The starting design is an antibody Fv that lays its long heavy-chain CDR3 loop across an ASCH domain-containing protein from Alphaproteobacteria. All structures and outcomes here are computed, and none has been measured.

Target: MKSGKKDIELRLYDDKRKLIQIGDMIEFANFSDSRNTFCAEVVALHRAADFASLCQKIDCRRAGMESPEELIKVLAEFYPAERQKEFGVVGIEVKREE

Starting design: VH: QVQLQESGPGLVKPSETLSLTCTVSGGLRHIVDLDWGWIRQPPGKGLEWIGSIDVTRSTYYNPSLKSRVTISVDTSKNQFSLKMNSMTAADTAVYYCARILTGDFGFPPDDSLFFFDYWGQGTLVTVSS VL: QSALTQPPSVSGAPGQRVAISCTGSSAYIGARNYVHWYQQLPRTAPKLLIYGNSARASGVPDRFSGSQSGTSASLVITGLQPEDEADYFCQSRDSSTKRVVFGTGTKVTVL

Folding the sequences together gives this model.
């Protein structure tokens, strides 16, 4: 297993994300050195009331963050606390297809 | 490989309704971060976004066209469609369907990504009596 | 200014560098507004070239690059080649209204 590889994607649990089921495929844009999108299979959905609560359930490094404090701070810039309260949050755990 | 193909009439009379269908090869998968859209281009002019539809069937339309446009999806046929009422000569254009990627797998996460990664070949629609 | 504005045309000799600007309001170009670029060869559909300000789509040579600063974005072509003669469009989405707009378009001519 590759050390430090991100395999959990963090989102609000909005109407669009509520349609996700285990076994679904997601196609992602990749900003790293890859020039391509990639597909991944959903293997778990980690739900919580907010990202602070979520980091008590999952290892933040799997979401690409070094610590819970950094996760909460960075995500608040993208997902304000009022939106987290409205929708809740989800960590979407995936397994990449080859 | 995703491929999109527009189909529908190439000629529409003034005041009539345009109806176009986009067929998606590989099907409309359960992919949460994909939207489907329509864009048009009058001959010799630029690109104009018409609208889009997401997996929840929520639709978003160009405000200048909103009163005349309906976008819908039929997952059983791997198709999404455009209807545009009250066509005029100003609506003569090449019409494209496209897949929209909104997903981002990077740090930090971002929900504002919205770009057209696969396009159909386009179909010319002429509005003429 | 109501949308994304591009110069109508730019030109260069083979091997030269050309740059295409895309300017708009902070509603369309800013810290959380990504700019994407499309190449449209004559009589073909547009093709994704750059997404997320600077990421190259699959198969796009590294002589194409994109950047964003303030309320402006730029597409740069280095080592200009005859096959780069095309129309180029930037695209963004208003973060609040979700309205999608394309830039006015730029014709690149290779001399």
């Amino acid at each position: 297993m590759k050390s430090g590889k991100k395999d959990i994607e963090l989102r609000l649990y909005d109407d669009k994300r509520k349609l996700i089921q285990i076994g679904d495929m997601i196609e992602f844009a990749n900003f790293s050195d890859s020039r391509n999108t990639f597909c991944a299979e959903v293997v778990a959905l980690h739900r919580a009331a907010d990202f602070a609560s979520l980091c008590q359930k999952i290892d933040c490094r799997r979401a690409g963050m070094e610590s819970p404090e950094e996760l909460i701070k960075v995500l608040a810039e993208f997902y304000p606390a009022e939106r987290q309260k409205e929708f809740g949050v989800v960590g979407i755990e995936v397994k990449r297809e080859e | 490989q995703v491929q999109l193909q527009e189909s529908g009439p190439g000629l529409v009379k003034p005041s009539e309704t345009l109806s176009l269908t986009c067929t998606v090869s590989g099907g409309l998968r359960h992919i949460v971060d994909l939207d489907w859209g329509w864009i048009r281009q009058p001959p010799g002019k630029g690109l104009e976004w018409i609208g889009s539809i997401d997996v929840t069937r929520s639709t978003y339309y160009n405000p200048s066209l909103k009163s005349r446009v309906t976008i819908s999806v039929d997952t059983s046929k791997n198709q999404f469609s455009l209807k545009m009422n009250s066509m005029t000569a100003a609506d003569t254009a090449v019409y494209y369907c496209a897949r929209i990627l909104t997903g981002d797998f990077g740090f930090p996460p971002d929900d504002s990504l919205f770009f057209f990664d696969y396009w159909g070949q386009g179909t010319l629609v002429t509005v003429s009596s | 200014q109501s949308a994304l504005t591009q110069p109508p045309s730019v030109s260069g000799a083979p091997g030269q560098r050309v740059a295409i600007s895309c300017t708009g309001s902070s509603a369309y170009i800013g810290a959380r507004n990504y700019v994407h670029w499309y190449q449209q060869l004559p009589r073909t559909a547009p093709k994704l070239l750059i997404y997320g300000n600077s990421a190259r789509a699959s198969g796009v040579p590294d002589r194409f690059s994109g950047s964003q600063s303030g309320t402006s974005a730029s597409l740069v072509i280095t080592g200009l080649q005859p096959e780069d003669e095309a129309d180029y469009f930037c695209q963004s989405r208003d973060s609040s209204t979700k309205r999608v707009v394309f830039g006015t378009g730029t014709k690149v001519t290779v001399l």

Numbering runs sequentially along each chain. The loop meets the target's strands near Glu9 and Phe28 and its helix near Phe78. Heavy-chain CDR1 and CDR2 flank target Lys16, while the light chain helps cover target Phe31.

The first round changes heavy-chain phenylalanine 105 to valine. The CDR3 ring rests against target Lys6, Glu9, Phe28, Phe38 and Val94. The mutation likely makes the antibody a looser binder. No reliable pose emerges, perhaps because valine is too short to span this patch.

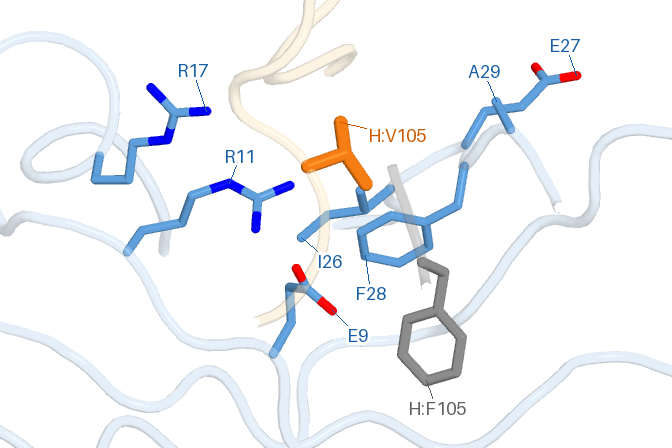
Heavy-chain phenylalanine 105 to valine, overlaid on the earlier pose near target Glu9 and Phe28, with the old side chain gray, the new orange and target residues blue. Here and below, any dashes link polar atoms that lie close in one sampled model; only those that persist from model to model count as bonds in the text.

Round two combines heavy-chain valine 55 to histidine, heavy-chain glycine 106 to aspartate and light-chain tyrosine 51 to lysine. Val55 touches target Lys16 and Leu19, Gly106 grazes Lys6 and Glu9, and Tyr51 lies against Phe31 while hydrogen-bonding to the Asn30 backbone. With these mutations, binding is likely to be far poorer. The pose is uncertain, and no single change can be blamed.

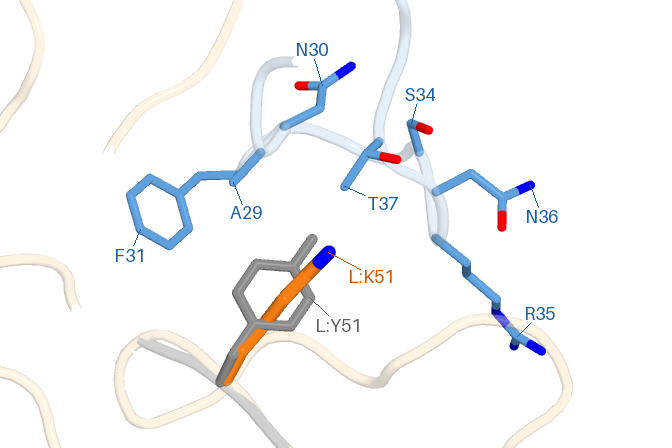
Light-chain tyrosine 51 to lysine, overlaid on the earlier pose near target Asn30 and Phe31.

Round three takes the same framework position alone, changing light-chain tyrosine 51 to leucine. The antibody is predicted to bind about as well as before. Leucine only brushes target Ala29 and Phe31, suggesting that the tyrosine's hydrogen bond is dispensable here. The starting design remains the best design so far.

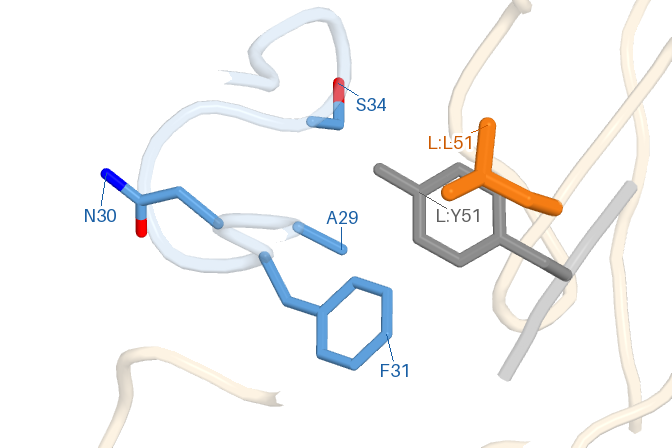
Light-chain tyrosine 51 to leucine, beside target Ala29 and Phe31.

Round four changes heavy-chain valine 32 to aspartate, where CDR1 meets target Lys16, Ile20 and Ile26. According to the model, this decreases binding. No dependable pose results, but a carboxylate would plausibly be costly to bury against two isoleucines, even with a lysine nearby.

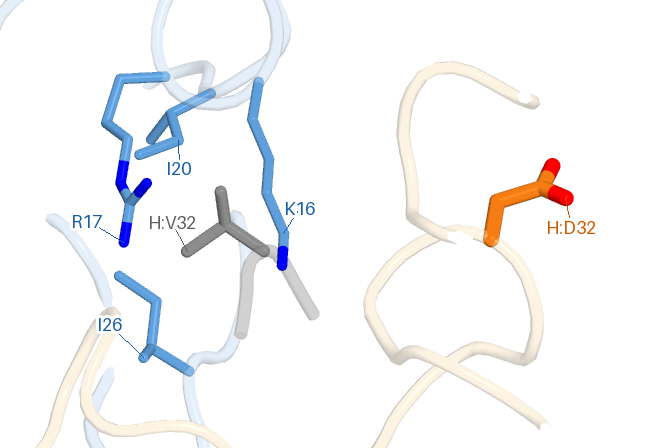
Heavy-chain valine 32 to aspartate, overlaid on the earlier pose near target Lys16, Ile20 and Ile26.

Round five changes heavy-chain glycine 106 to serine, at its faint contact with target Lys6 and Glu9. Introducing serine is expected to lower binding. The pose is unresolved, though the loop may need glycine's backbone freedom or lack room for a side chain.

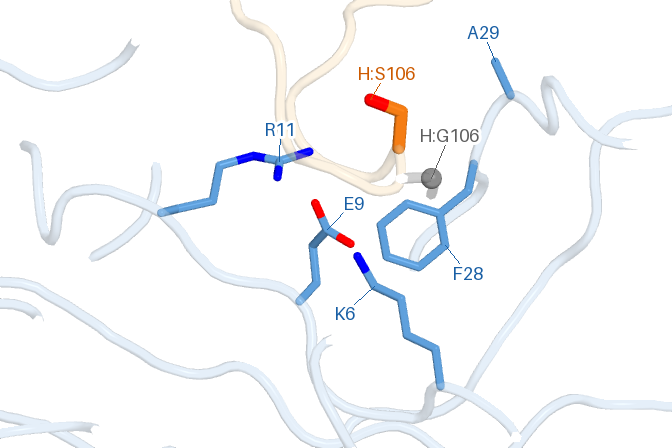
Heavy-chain glycine 106 to serine, overlaid on the earlier pose near target Lys6 and Glu9.

Round six changes heavy-chain leucine 101 to phenylalanine. This CDR3 leucine nestles against target Glu27, Ala29 and Thr37. The mutation likely loosens binding. The model finds no convincing placement, and the ring may be too bulky for this spot as the loop now sits.

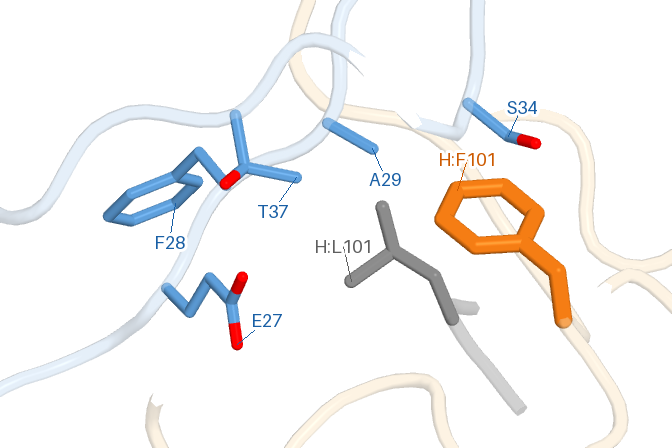
Heavy-chain leucine 101 to phenylalanine, near target Glu27, Ala29 and Thr37.

Round seven changes heavy-chain valine 55 to arginine, at the CDR2 contact with target Lys16 and Leu19. With arginine, binding is likely to be much poorer. No pose can be trusted, but a long, positive side chain seems ill suited to a small contact beside a lysine.

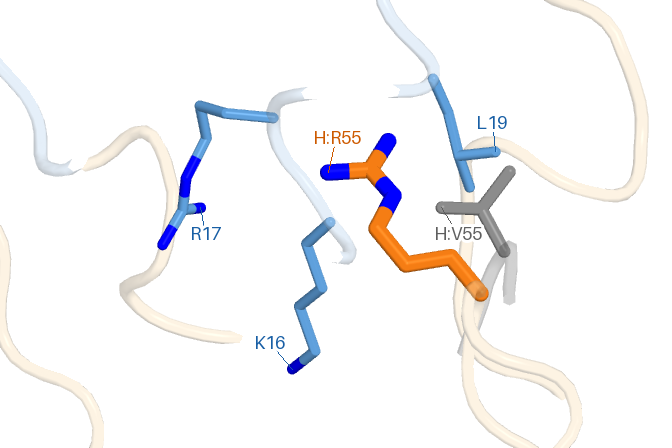
Heavy-chain valine 55 to arginine, near target Lys16, Arg17 and Leu19.

Round eight combines heavy-chain proline 109 to glutamine, heavy-chain aspartate 110 to serine and light-chain arginine 32 to glycine. Pro109 touches target Leu75, the other two touch Phe78, and Arg32 also hydrogen-bonds to the Glu77 backbone. The antibody ends up with far worse predicted binding. Its placement is uncertain, possibly because several holds on one helix change at once.

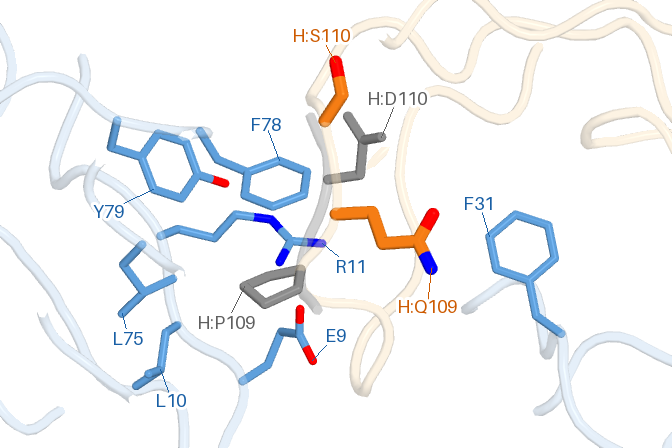
Heavy-chain proline 109 to glutamine and aspartate 110 to serine, overlaid on the earlier pose near target Leu75 and Phe78.

Round nine changes heavy-chain phenylalanine 105 to tryptophan, on the patch around target Phe28, Phe38 and Val94. According to the model, this increases binding. Tryptophan keeps the old contacts, reaches target Asp7 and forms a backbone hydrogen bond with Ala29. Heavy-chain Phe107 also gains target Leu71 and Leu75, and light-chain Tyr34 gains Phe31, so the larger ring may help seat the whole loop. This becomes the best design so far.

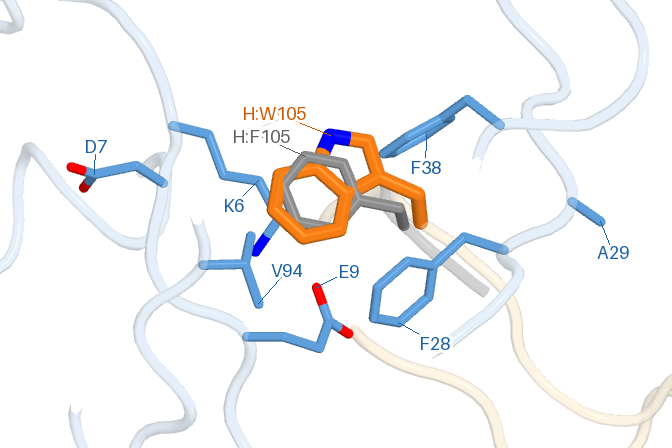
Heavy-chain phenylalanine 105 to tryptophan, among target Asp7, Phe28, Phe38 and Val94.

Round ten tries heavy-chain leucine 101 to phenylalanine alongside Trp105, at the site by target Glu27 and Ala29. Introducing it is expected to lower binding sharply. Again no reliable pose appears, which suggests this loop arrangement also lacks room for the ring.

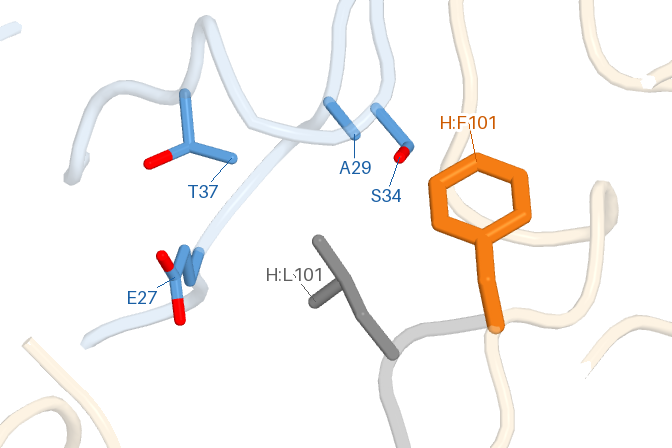
Heavy-chain leucine 101 to phenylalanine, near target Glu27, Ala29 and Thr37.

Round eleven changes heavy-chain tryptophan 105 to glutamate, where the indole spans target Glu9, Phe28 and Phe38. This likely makes a far looser binder than the best design so far. The pose is undetermined, but glutamate offers little to aromatic neighbors and could be repelled by target Asp7 and Glu9.

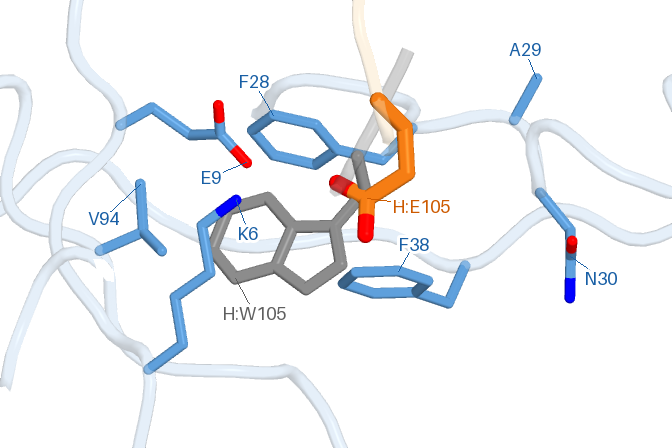
Heavy-chain tryptophan 105 to glutamate, near target Glu9, Phe28 and Phe38.

Round twelve makes three heavy-chain CDR3 mutations: glycine 103 to proline, aspartate 104 to asparagine and serine 112 to phenylalanine. Gly103 shares a backbone hydrogen bond with target Ala29, Asp104 holds Arg11 by a backbone hydrogen bond and a salt bridge, and Ser112 has no lasting contact. With all three, binding is likely to be better.

The pose shifts. Pro103 meets target Phe31, and Phe112 settles against Phe78 and Tyr79. Asn104 gives up the salt bridge but keeps the bond to Arg11, touches Phe28 and hydrogen-bonds to the backbone of Glu27 and Ala29. Heavy-chain Arg29 replaces Arg99 as the partner of target Glu27. Added packing and backbone bonding plausibly outweigh the losses, though no mutation can be credited alone. This is now the best design so far.

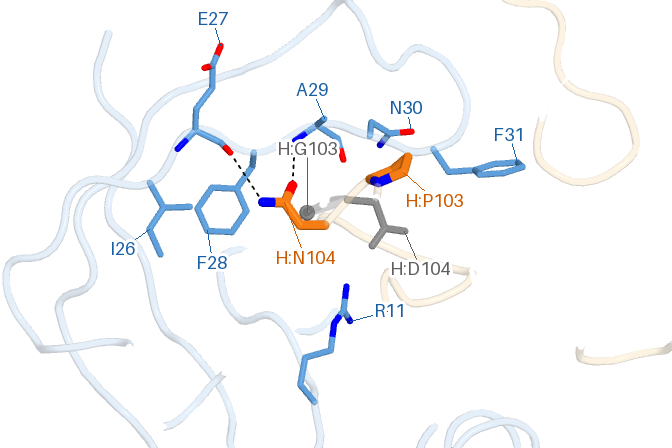
Heavy-chain aspartate 104 to asparagine and glycine 103 to proline, beside target Arg11, Glu27, Ala29 and Phe31.

Round thirteen changes heavy-chain proline 109 to serine. The proline now lies against target Arg11, Phe78 and Tyr79. The antibody is predicted to bind worse. Serine keeps the aromatic contacts but loses Arg11, and heavy-chain Phe107 leaves target Val74, so proline probably braces this stretch of loop.

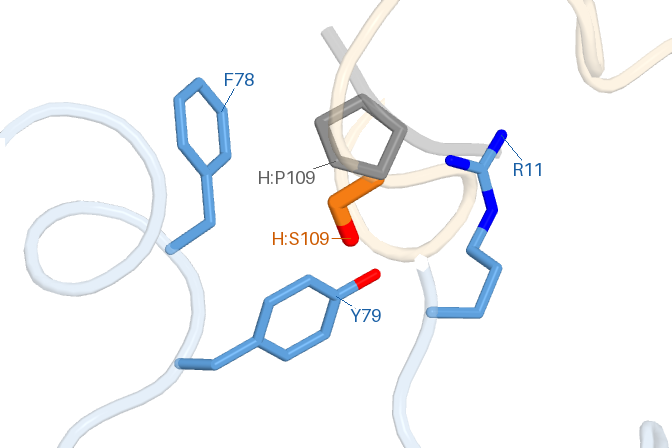
Heavy-chain proline 109 to serine, beside target Arg11, Phe78 and Tyr79.

Round fourteen reverts heavy-chain tryptophan 105 to phenylalanine, on a patch that now includes target Asn30. According to the model, binding is essentially unaffected. The smaller ring keeps target Phe28 and Phe38 but loses Asp7, Asn30 and Val94. The pose shifts, and new heavy-chain CDR1 contacts with target Asp24, Met25 and Cys39 may compensate. Trp105 is retained.

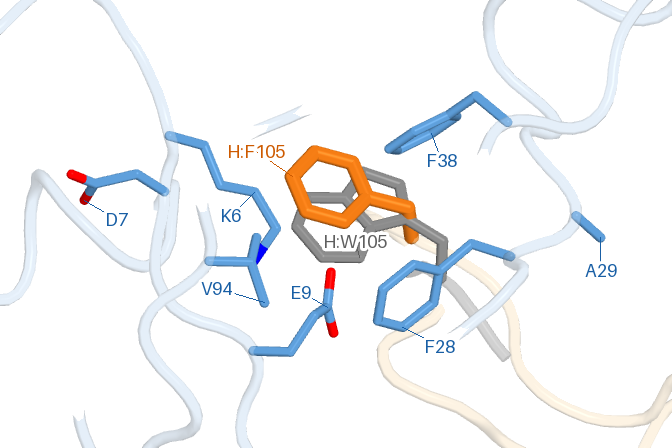
Heavy-chain tryptophan 105 to phenylalanine, among target Glu9, Phe28 and Phe38.

Round fifteen changes heavy-chain threonine 56 to tyrosine, where CDR2 touches target Asp15 and Lys16. Introducing tyrosine is expected to leave binding about the same. It exchanges target Asp15 for Leu19 while heavy-chain Val55 loses Lys16, apparently an even trade. Thr56 stays.

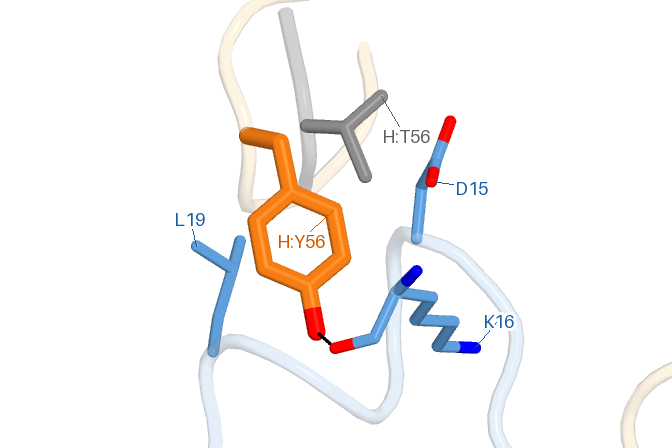
Heavy-chain threonine 56 to tyrosine, beside target Asp15, Lys16 and Leu19.

Round sixteen combines heavy-chain threonine 56 to tryptophan, heavy-chain phenylalanine 112 to lysine and light-chain tyrosine 34 to leucine. Thr56 touches target Asp15 and Lys16, Phe112 covers Phe78 and Tyr79, and Tyr34 skims Phe78. Together they likely make a much looser binder. The pose shifts, with Trp56 now by target Arg11, Tyr79 and Arg83, and neither Lys112 nor Leu34 holding a contact. Lost aromatic packing may contribute, but the effects cannot be separated.

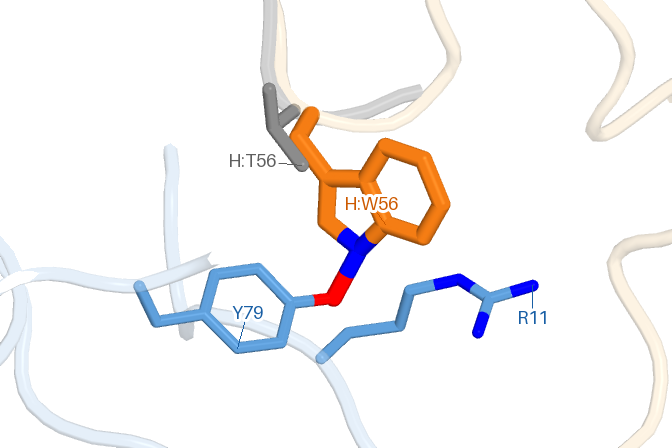
Heavy-chain threonine 56 to tryptophan near target Arg11 and Tyr79, with the old binder overlaid on the new pose.

Round seventeen changes heavy-chain leucine 101 to phenylalanine in the round-twelve design, where the leucine merely grazes target Ser34. With phenylalanine, binding is likely to be better. The ring lies against target Glu27 and Ala29, although heavy-chain Arg29 lets go of Glu27. The shifted loop has probably opened space that was unavailable in rounds six and ten. The mutation is kept.

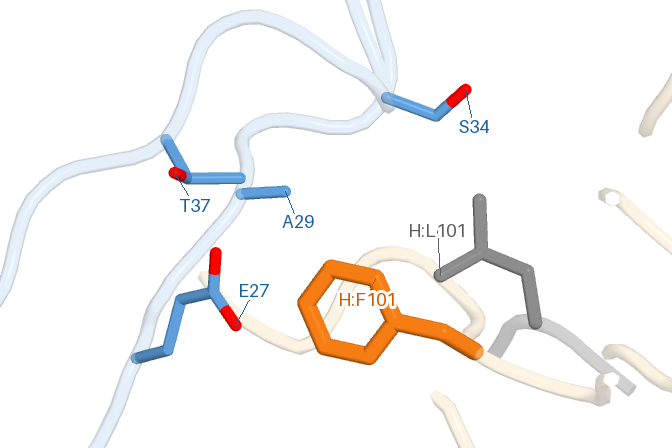
Heavy-chain leucine 101 to phenylalanine, beside target Glu27, Ala29 and Ser34.

This design is the best overall, with a confidently modelled interface and far better predicted binding than the start. Its mutations, all in heavy-chain CDR3, give Phe101, Pro103, Asn104, Trp105 and Phe112.

Final design: VH: QVQLQESGPGLVKPSETLSLTCTVSGGLRHIVDLDWGWIRQPPGKGLEWIGSIDVTRSTYYNPSLKSRVTISVDTSKNQFSLKMNSMTAADTAVYYCARIFTPNWGFPPDDFLFFFDYWGQGTLVTVSS VL: QSALTQPPSVSGAPGQRVAISCTGSSAYIGARNYVHWYQQLPRTAPKLLIYGNSARASGVPDRFSGSQSGTSASLVITGLQPEDEADYFCQSRDSSTKRVVFGTGTKVTVL

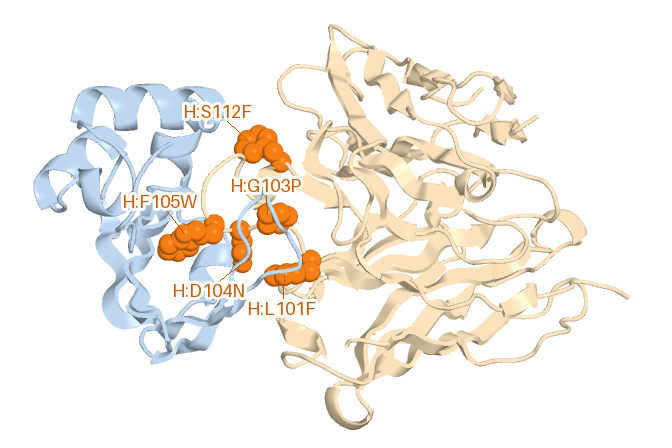
The whole final complex, with the target pale blue, the binder pale orange and side chains that differ from the start as orange spheres.

For this target, the predictions favor an interface carried by heavy-chain CDR3. Position 105 needs an aromatic ring against target Phe28 and Phe38, followed by glycine at 106. Phe107, Pro108, Pro109 and Phe112 supply nonpolar cover for the target helix around Phe78, while Asp110 and Asp111 answer the basic patch of target Arg11, Lys16 and Arg17. Pro103, Asn104 and Phe112 are favored as a set, with the asparagine bonding to the target backbone at Glu27 and Ala29, and phenylalanine at 101 helps only in their company. Heavy-chain 32 and 55 appear to suit small hydrophobic residues, whereas heavy-chain 56 tolerates tyrosine and light-chain 51 leucine. The heavy-chain changes the predictions disfavor are an acid at 32, arginine at 55, a small or acidic residue at 105, and serine at 106 or 109.